Biochemist: The target is a bacterial EfeO-type cupredoxin-like domain-containing protein, and the binder is an 81-residue minibinder.

Target sequence: MMKKLTRGVVLVSALMLCGVSYAEDLTANIAIKDHRFYPSVIKVPAGQKIKLVFTNMDATPEEPESAALGFEKVIAGGGRATVFVKPLKAGSYHFMGEFNQATAQGVLVAQ

Starting binder: DSEIQKEMKELLKELIEDMKKNPEAQSFIGSAEAFVKQNPDPDLQFRLFYKTAKQFGFKKLLKKLIKLKKKYPKEIPFKIR

Co-folded model of the target and the binder:
């Protein structure tokens, strides 16, 4: 029966609807591999603070960066870093990797 | 090796020495070396050195990097912000 409680875990973001999880940040996990972001499109709720966790699986450093989202962070090869995004209006917000701009492209979609 | 390549090699040595002195930066040494090996473009190397020095507060190195950019504006078009 313990595994049937995964429905409750899957609905963690839905609990914000009832006000049960006050100030709970949504966490989005983004992998950096082969100089690309995975996923490259991330859907998040508008008006909510977002925690972005980047895991760099490449041997070389990368810098996820966005003026629109207000972050930049150099991450060593094999490293991990967290950035926070203030609550957003509905819309699309681009971010990229400073060291591999041609491939490291991503969009955060607030809706 | 061009003059800018020689100067970049010296700045890499300074970056590594600064990283050795900062516990949070020590994990970057191997990946910085790997990056320079894979990326001969001085603009890309400058971006790594500058962004890393800014993040960890390597003030003397930042001043040297700013002077380097002024000396080689065509090779290093990156805009410092």
């Amino acid at each position: 029966m313990m595994k049937k409680l995964t429905r409750g875990v899957v609905l963690v973001s839905a609990l914000m609807l009832c006000g049960v999880s006050y100030a709970e940040d949504l966490t989005a996990n983004i992998a950096i591999k082969d100089h690309r972001f995975y996923p490259s499109v991330i859907k998040v709720p508008a008006g909510q603070k977002i925690k972005l966790v980047f895991t760099n699986m490449d041997a070389t450093p990368e810098e996820p960066e966005s003026a629109a989202l207000g972050f930049e962070k150099v991450i060593a090869g094999g490293g991990r870093a967290t950035v926070f995004v203030k609550p957003l209006k509905a819309g699309s917000y681009h971010f990229m990797g400073e060291f591999n701009q041609a491939t490291a492209q991503g969009v955060l979609v607030a809706q | 090796d061009s003059e800018i390549q020689k100067e970049m090699k010296e700045l890499l040595k300074e970056l590594i020495e600064d990283m050795k002195k900062n516990p949070e930066a020590q994990s970057f040494i191997g990946s910085a070396e790997a990056f320079v090996k894979q990326n001969p473009d001085p603009d890309l190397q400058f971006r790594l050195f500058y962004k890393t020095a800014k993040q960890f507060g390597f003030k003397k190195l930042l001043k040297k990097l700013i002077k380097l950019k002024k000396k080689y504006p065509k090779e290093i078009p990156f805009k410092i912000r």

Where do they meet?

Structural biologist: At a patch of strands and loops that mixes nonpolar side chains with glutamates. The binder's helix 2 lies against target Thr60, Pro61 and the stretch from Val74 to Gly77. Its helix 3 reaches target Phe99 and the acidic Glu63, Glu65, Glu72 and Glu98. All structures and binding changes here are computed, and none is confirmed by measurement.

Biochemist: Each candidate faces the best binder so far, the incumbent. What's the verdict on Ser27 to Asp with Gln55 to Ile?

Structural biologist: Unfavorable: predicted binding is far weaker, and no reliable bound arrangement emerges. In the starting binder, Ser27 grazes target Ala76, while Gln55 rests against target Lys73 and Val74 and hydrogen-bonds to the latter's backbone. Isoleucine's side chain cannot make that bond, though either replacement could be responsible.

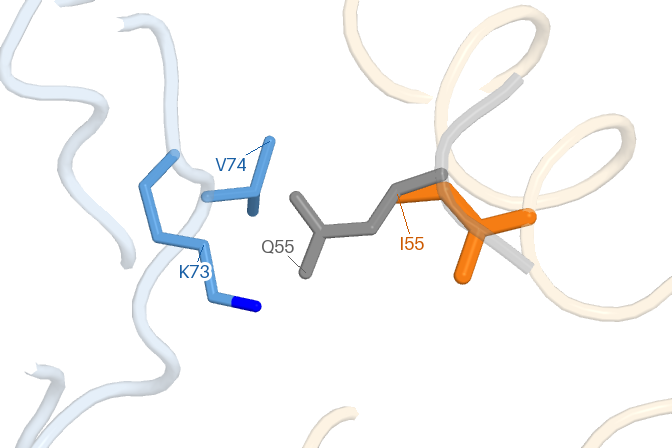
Binder Gln55 to Ile beside target Lys73 and Val74, with the old side chain gray, the new one orange and target residues blue. Here and below, any dashes link polar atoms that lie close in one sampled model; the text goes by what most predictions agree on, which may be fewer bonds.

Biochemist: How does Ile4 to Val with Ala32 to Ser compare with the incumbent?

Structural biologist: It probably outperforms it by a wide margin, and both replacements carry forward. Position 4 has no lasting target contact either way. On helix 2, Ser32 gains a light touch on target Pro61, and neighboring Ser31 now packs against that proline too. The helix may sit more snugly, but neither replacement can be credited alone.

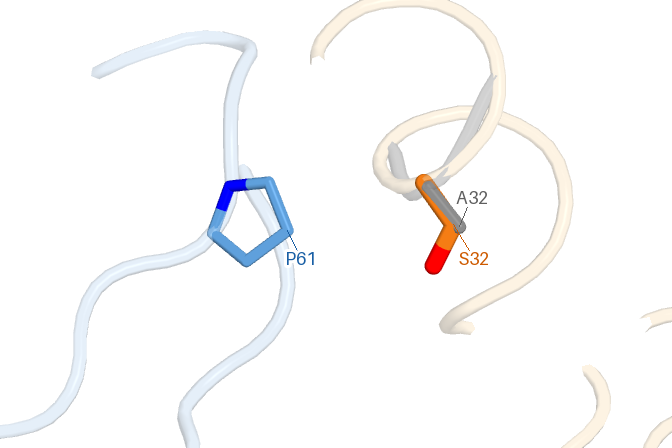
Binder Ala32 to Ser beside target Pro61.

Biochemist: Is binding impaired by Phe78 to Ala?

Structural biologist: No, it's predicted to be preserved, and the incumbent stays. This loop phenylalanine only brushes target Glu98, so losing that contact apparently costs little.

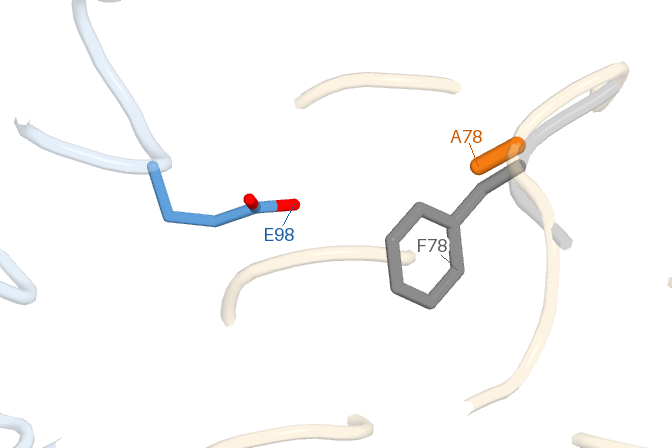
Binder Phe78 to Ala near target Glu98.

Biochemist: Does Arg47 to Met hurt or help?

Structural biologist: It hurts predicted binding badly. On helix 3, arginine lies against target Glu98 and Phe99 and forms a salt bridge with the glutamate. Methionine keeps the packing but has no charge, which suggests the bridge matters. A new contact between binder Thr52 and target Val74 does not compensate.

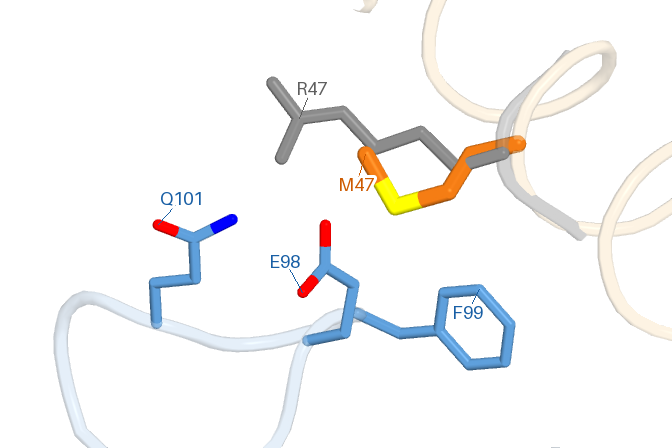
Binder Arg47 to Met with target Glu98, Phe99 and Gln101.

Biochemist: True or false: Phe28 to Trp with Ala34 to His strengthens binding.

Structural biologist: False; modelled binding gets much weaker. Tryptophan still covers target Val74, Ile75 and Ala76, and histidine skims target Ala59 as well as Thr60. Nearby contacts shift, however. Binder Ser31 leaves target Pro61 for Ala59 and Ala76, while binder Phe35 and Arg47 lose target Thr60 and Phe99, respectively. The combined bulk may displace helix 2.

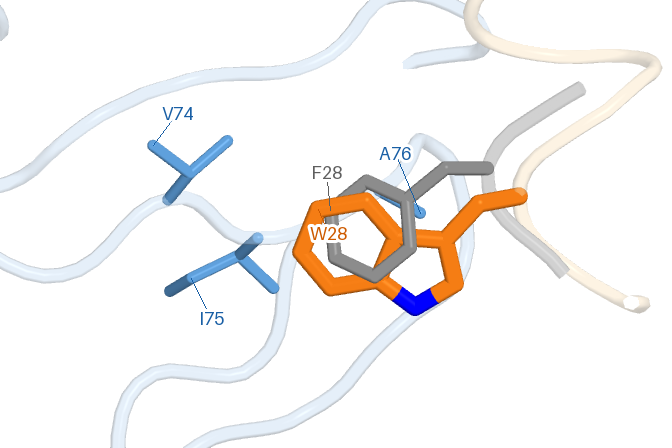
Binder Phe28 to Trp with target Val74, Ile75 and Ala76.

Biochemist: Does Arg81 to Ala bring stronger binding than the incumbent's?

Structural biologist: No; computed binding is about equal, so Arg81 stays. Alanine gives up this terminal residue's salt bridges with target Glu65 and Glu72. Charge pairs made from a chain end may be too mobile to contribute much.

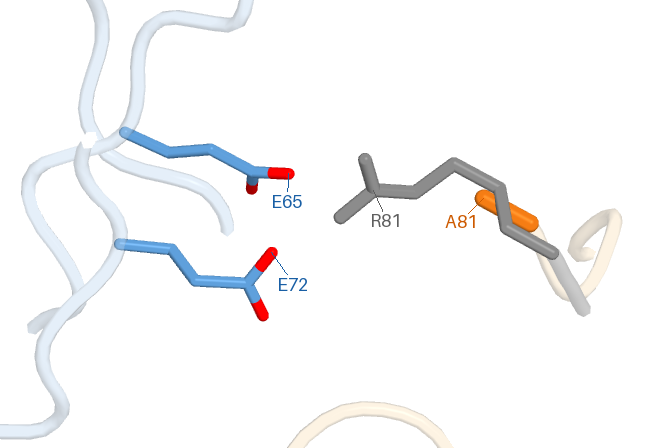
Binder Arg81 to Ala with target Glu65 and Glu72.

Biochemist: What's the verdict on Phe28 to Leu?

Structural biologist: Favorable: stronger binding is predicted, and this candidate becomes the incumbent. Leucine keeps the helix 2 contacts with target Val74 and Ala76 but trades Ile75 for Pro61. Its branched, nonpolar side chain may fit well between those two stretches of the target.

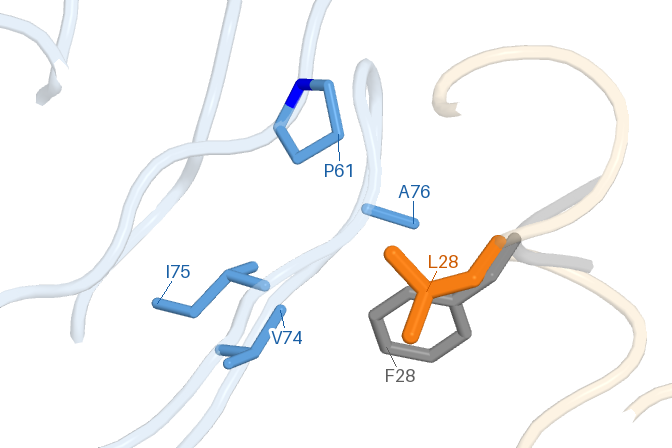
Binder Phe28 to Leu with target Pro61, Val74, Ile75 and Ala76.

Biochemist: Evaluate Ser32 to Glu against that incumbent.

Structural biologist: It probably underperforms by a long way. The light contact with target Pro61 disappears, and binder Leu28 loses that proline too. Binder Ser31 and Phe35 both leave target Thr60, although Ser31 picks up target Ala76. A long, charged side chain here may keep the helix from settling against the loop.

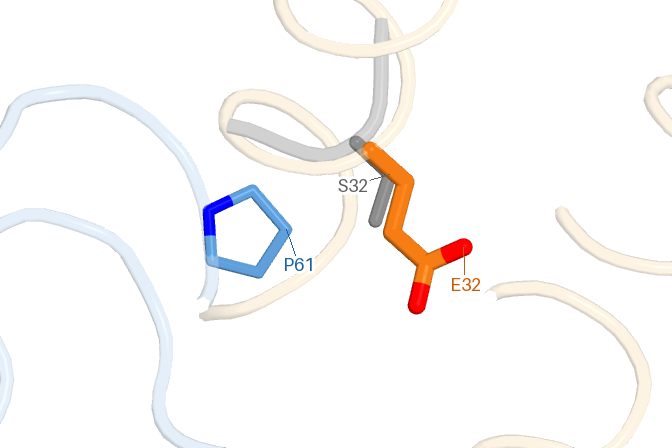
Binder Ser32 to Glu near target Pro61.

Biochemist: Is binding impaired by Arg47 to Trp with Phe78 to Asn?

Structural biologist: Yes, the prediction is that it's impaired. Tryptophan only grazes target Glu98 and Phe99 and cannot form the salt bridge, while Asn78 loses a faint touch on that glutamate. Binder Arg81 pairs with it instead, without making up the difference. Since position 78 tolerates alanine, position 47 is the likelier cause.

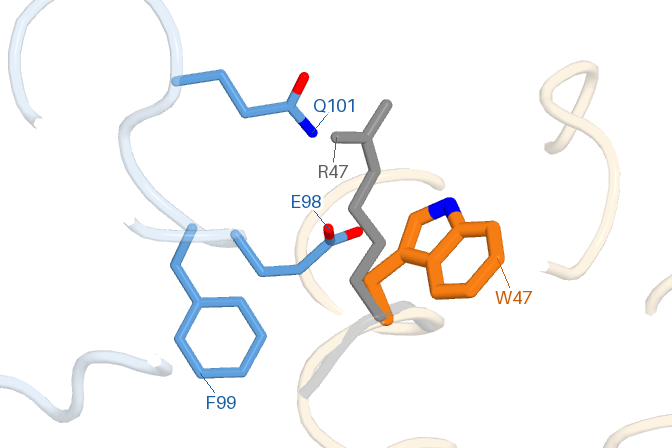
Binder Arg47 to Trp with target Glu98, Phe99 and Gln101.

Biochemist: Say whether Leu28 to Tyr with Arg47 to Tyr hurts or helps.

Structural biologist: It hurts severely in the prediction. The candidate cannot be placed on the target with confidence, so its contacts are unknown. Tyrosine lacks the charge that pairs Arg47 with target Glu98, but this candidate cannot separate that loss from the change at position 28.

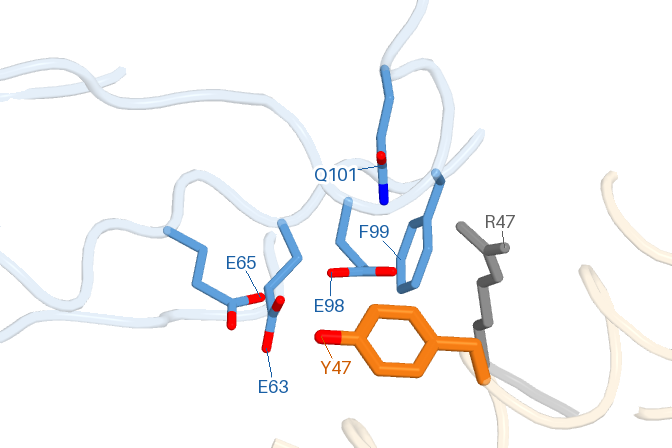
Binder Arg47 to Tyr, overlaid on the incumbent's pose, with target Glu63, Glu65, Glu98, Phe99 and Gln101.

Biochemist: True or false: Asp1 to Met strengthens binding.

Structural biologist: False; expected binding is essentially unchanged, and the incumbent stays. Neither side chain at the binder's amino terminus makes sustained contact with the target.

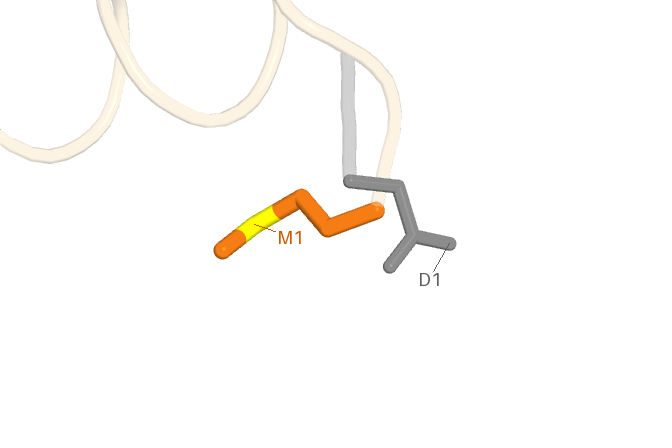
Binder Asp1 to Met, with no target residue near enough to draw.

Biochemist: Does Leu48 to Ile bring about stronger binding?

Structural biologist: No, predicted binding weakens sharply. Both side chains reach from helix 3 to target Pro61 and Phe99, so the contacts don't explain it. Isoleucine branches closer to the backbone, which might suit the helix or the local fit less well.

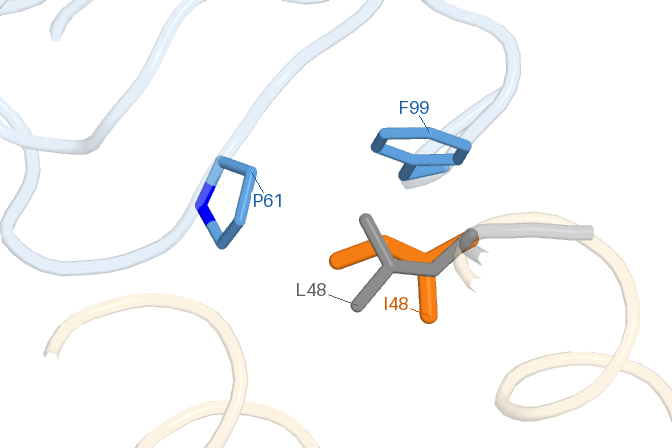
Binder Leu48 to Ile with target Pro61 and Phe99.

Biochemist: What's the verdict on Phe35 to Val with Arg47 to Asn?

Structural biologist: Unfavorable: computed binding is much weaker. On helix 2, valine keeps target Thr60 and Pro61 but no longer reaches Phe99. Asparagine retains arginine's packing, with a hydrogen bond to target Glu98 in place of the salt bridge. Binder Leu28 and Ser31 also lose target Pro61 and Thr60, respectively. Either shorter side chain could contribute.

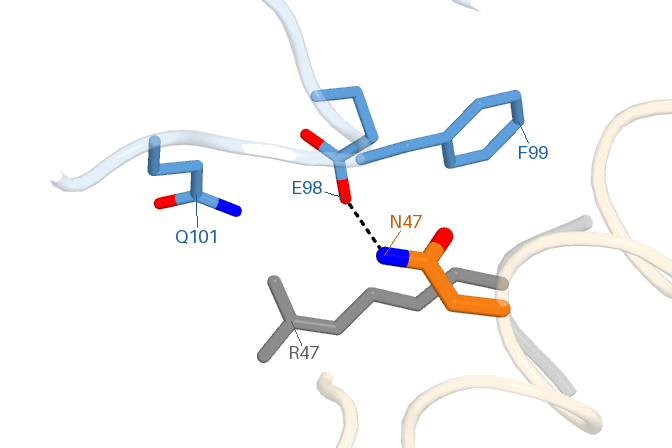
Binder Arg47 to Asn with target Glu98, Phe99 and Gln101.

Biochemist: How does Arg47 to Ile compare with the incumbent?

Structural biologist: It probably underperforms it. Like methionine, isoleucine still sits against target Glu98 and Phe99 but forms no salt bridge. Nonpolar packing alone again seems a poor substitute beside this acidic residue.

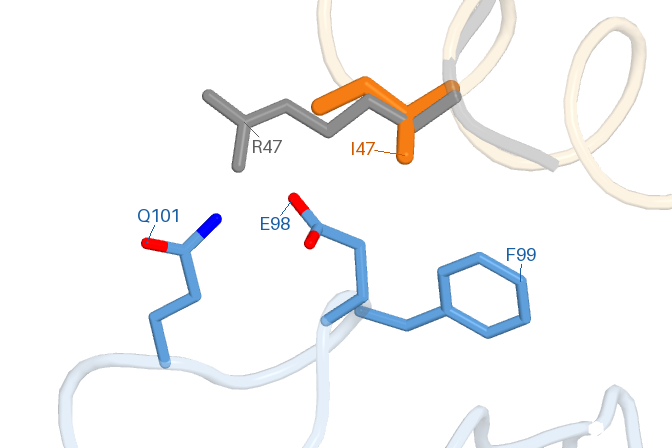
Binder Arg47 to Ile with target Glu98, Phe99 and Gln101.

Biochemist: Is binding impaired by Leu28 to Tyr alone?

Structural biologist: No, modelled binding is preserved, though with no clear gain Leu28 stays. Tyrosine keeps target Val74 and Ala76, exchanges Pro61 for Ile75, and adds a hydrogen bond to the Val74 backbone. That bond may let it match leucine where phenylalanine falls short. This also points to Arg47 to Tyr, or the combination, as the trouble in the double tyrosine candidate.

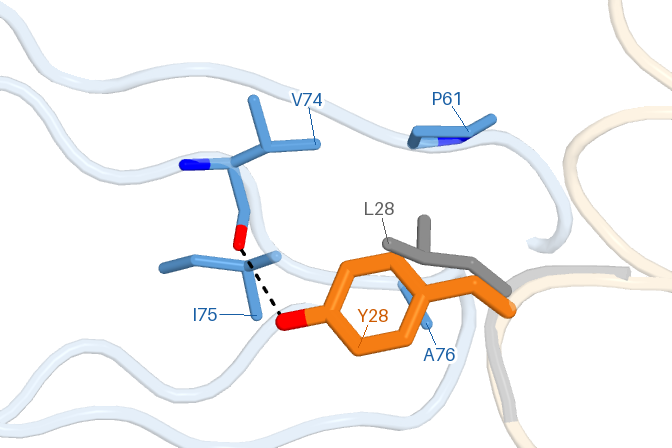
Binder Leu28 to Tyr with target Pro61, Val74, Ile75 and Ala76.

Biochemist: Does Lys51 to Arg hurt or help?

Structural biologist: It's expected to hurt. From helix 3, lysine forms salt bridges with target Glu63, Glu65 and Glu72. Arginine loses the Glu65 bridge and the packing against target Glu98. Binder Arg47 and Lys54 lose their own bridges too, although binder Arg81 gains pairings with target Glu65 and Glu98. With the charge unchanged, arginine's broader tip may be what disturbs this network.

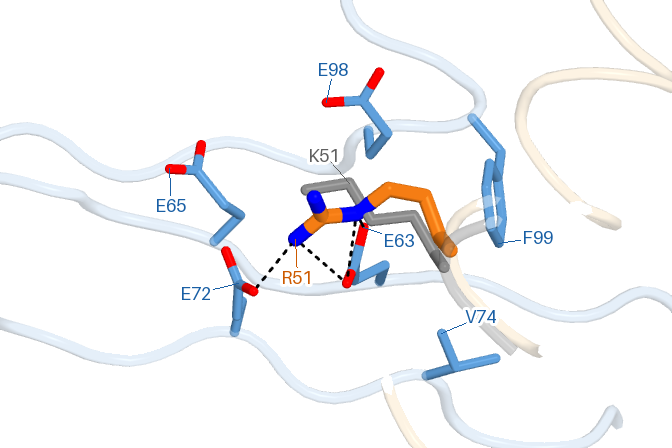
Binder Lys51 to Arg with target Glu63, Glu65, Glu72, Val74, Glu98 and Phe99.

Biochemist: True or false: Phe35 to Met with Lys54 to His strengthens binding.

Structural biologist: False; predicted binding is essentially unchanged, so neither is kept. Methionine reaches target Thr60, Pro61 and Phe99 as phenylalanine does. Histidine drops the Lys54 salt bridge to target Glu72, while binder Leu44 gains target Phe99 and binder Arg47 hydrogen-bonds to the backbone of target Glu98. The gains and loss may cancel.

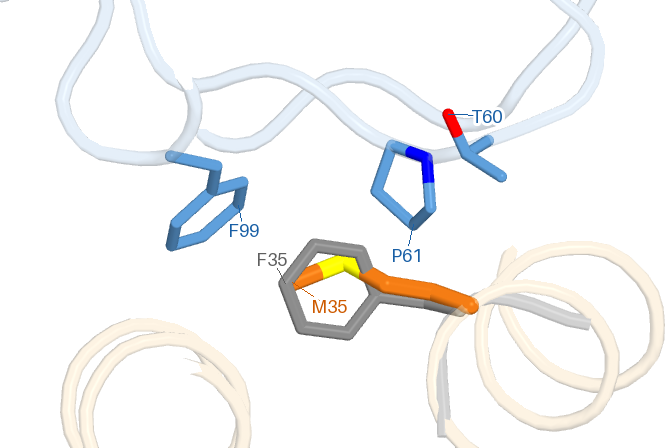
Binder Phe35 to Met with target Thr60, Pro61 and Phe99.

Biochemist: Does Phe35 to Leu with Gln55 to Leu bring stronger binding?

Structural biologist: No, computed binding weakens greatly. Leu35 keeps phenylalanine's partners, but Leu55 loses target Lys73 and the hydrogen bond to the Val74 backbone. Binder Leu28, Lys51 and Lys54 also lose contacts, though binder Leu44 gains target Phe99. The missing glutamine amide is a plausible cause, but no candidate isolates it.

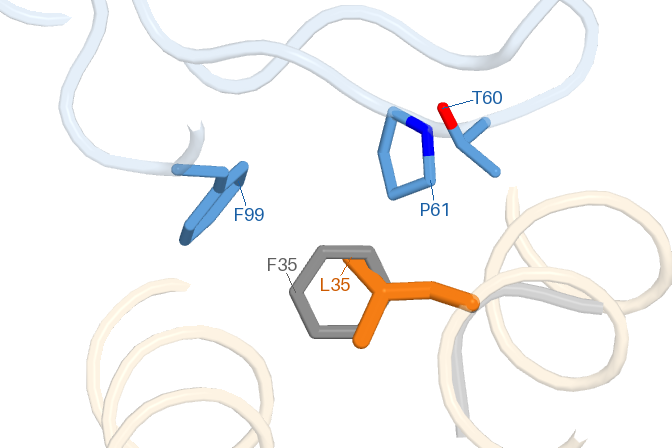
Binder Phe35 to Leu with target Thr60, Pro61 and Phe99.

Biochemist: What's the verdict on Ser31 to Glu?

Structural biologist: Unfavorable: weaker binding is predicted. Glutamate keeps target Pro61 and the hydrogen bond to the Gly77 backbone, but swaps Thr60 for Ala76. Binder Leu28 and Phe35 lose target Pro61 and Thr60, respectively, while binder Leu44 gains target Phe99. As at position 32, a larger acidic residue may unsettle helix 2.

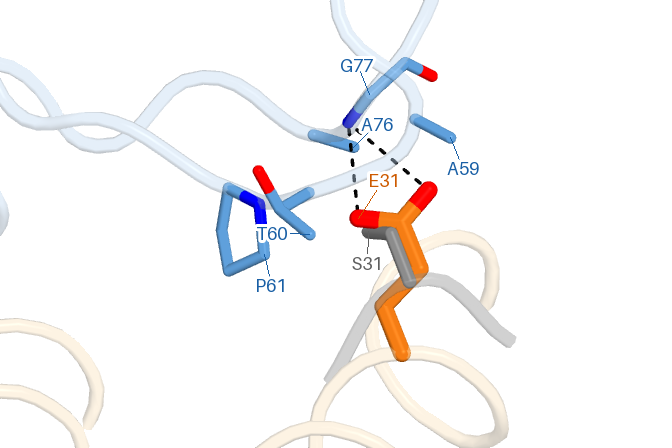
Binder Ser31 to Glu with target Ala59, Thr60, Pro61, Ala76 and Gly77.

Biochemist: Which candidate ranks best overall?

Structural biologist: The one carrying Ile4 to Val, Phe28 to Leu and Ala32 to Ser. It is predicted to bind far better than the start, and its interface is modelled with confidence.

Its sequence: DSEVQKEMKELLKELIEDMKKNPEAQSLIGSSEAFVKQNPDPDLQFRLFYKTAKQFGFKKLLKKLIKLKKKYPKEIPFKIR

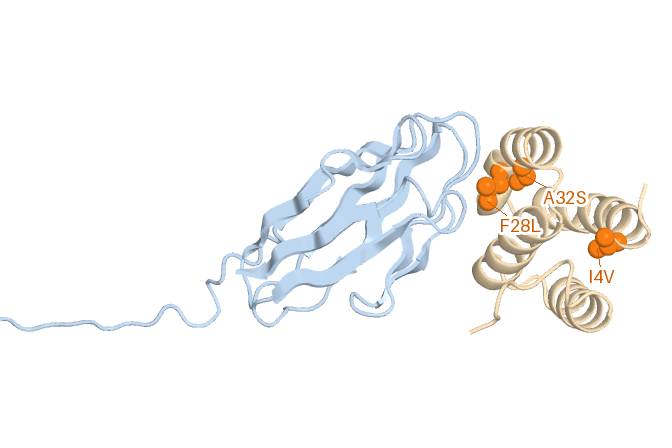
The whole final complex, with the target pale blue, the binder pale orange and side chains that differ from the start as orange spheres.

Biochemist: So what does this target want from a binder?

Structural biologist: On helix 2, the predictions favor a close fit around target Thr60 and Pro61. That means serine at binder positions 31 and 32, and leucine or tyrosine at 28. Position 35 appears to suit a nonpolar side chain that reaches target Phe99, such as phenylalanine or perhaps methionine.

On helix 3, they favor Arg47 paired with target Glu98, Leu48 against target Pro61 and Phe99, and Lys51 among the target's glutamates. Gln55, bonded to the backbone of target Val74, also looks worth keeping, though that evidence comes from paired replacements. Binder positions 1, 78 and 81 seem tolerant.

They disfavor glutamate at 31 or 32, uncharged residues at 47, and Trp28 combined with His34. Even conservative replacements deserve caution, since isoleucine at 48 and arginine at 51 both weaken predicted binding.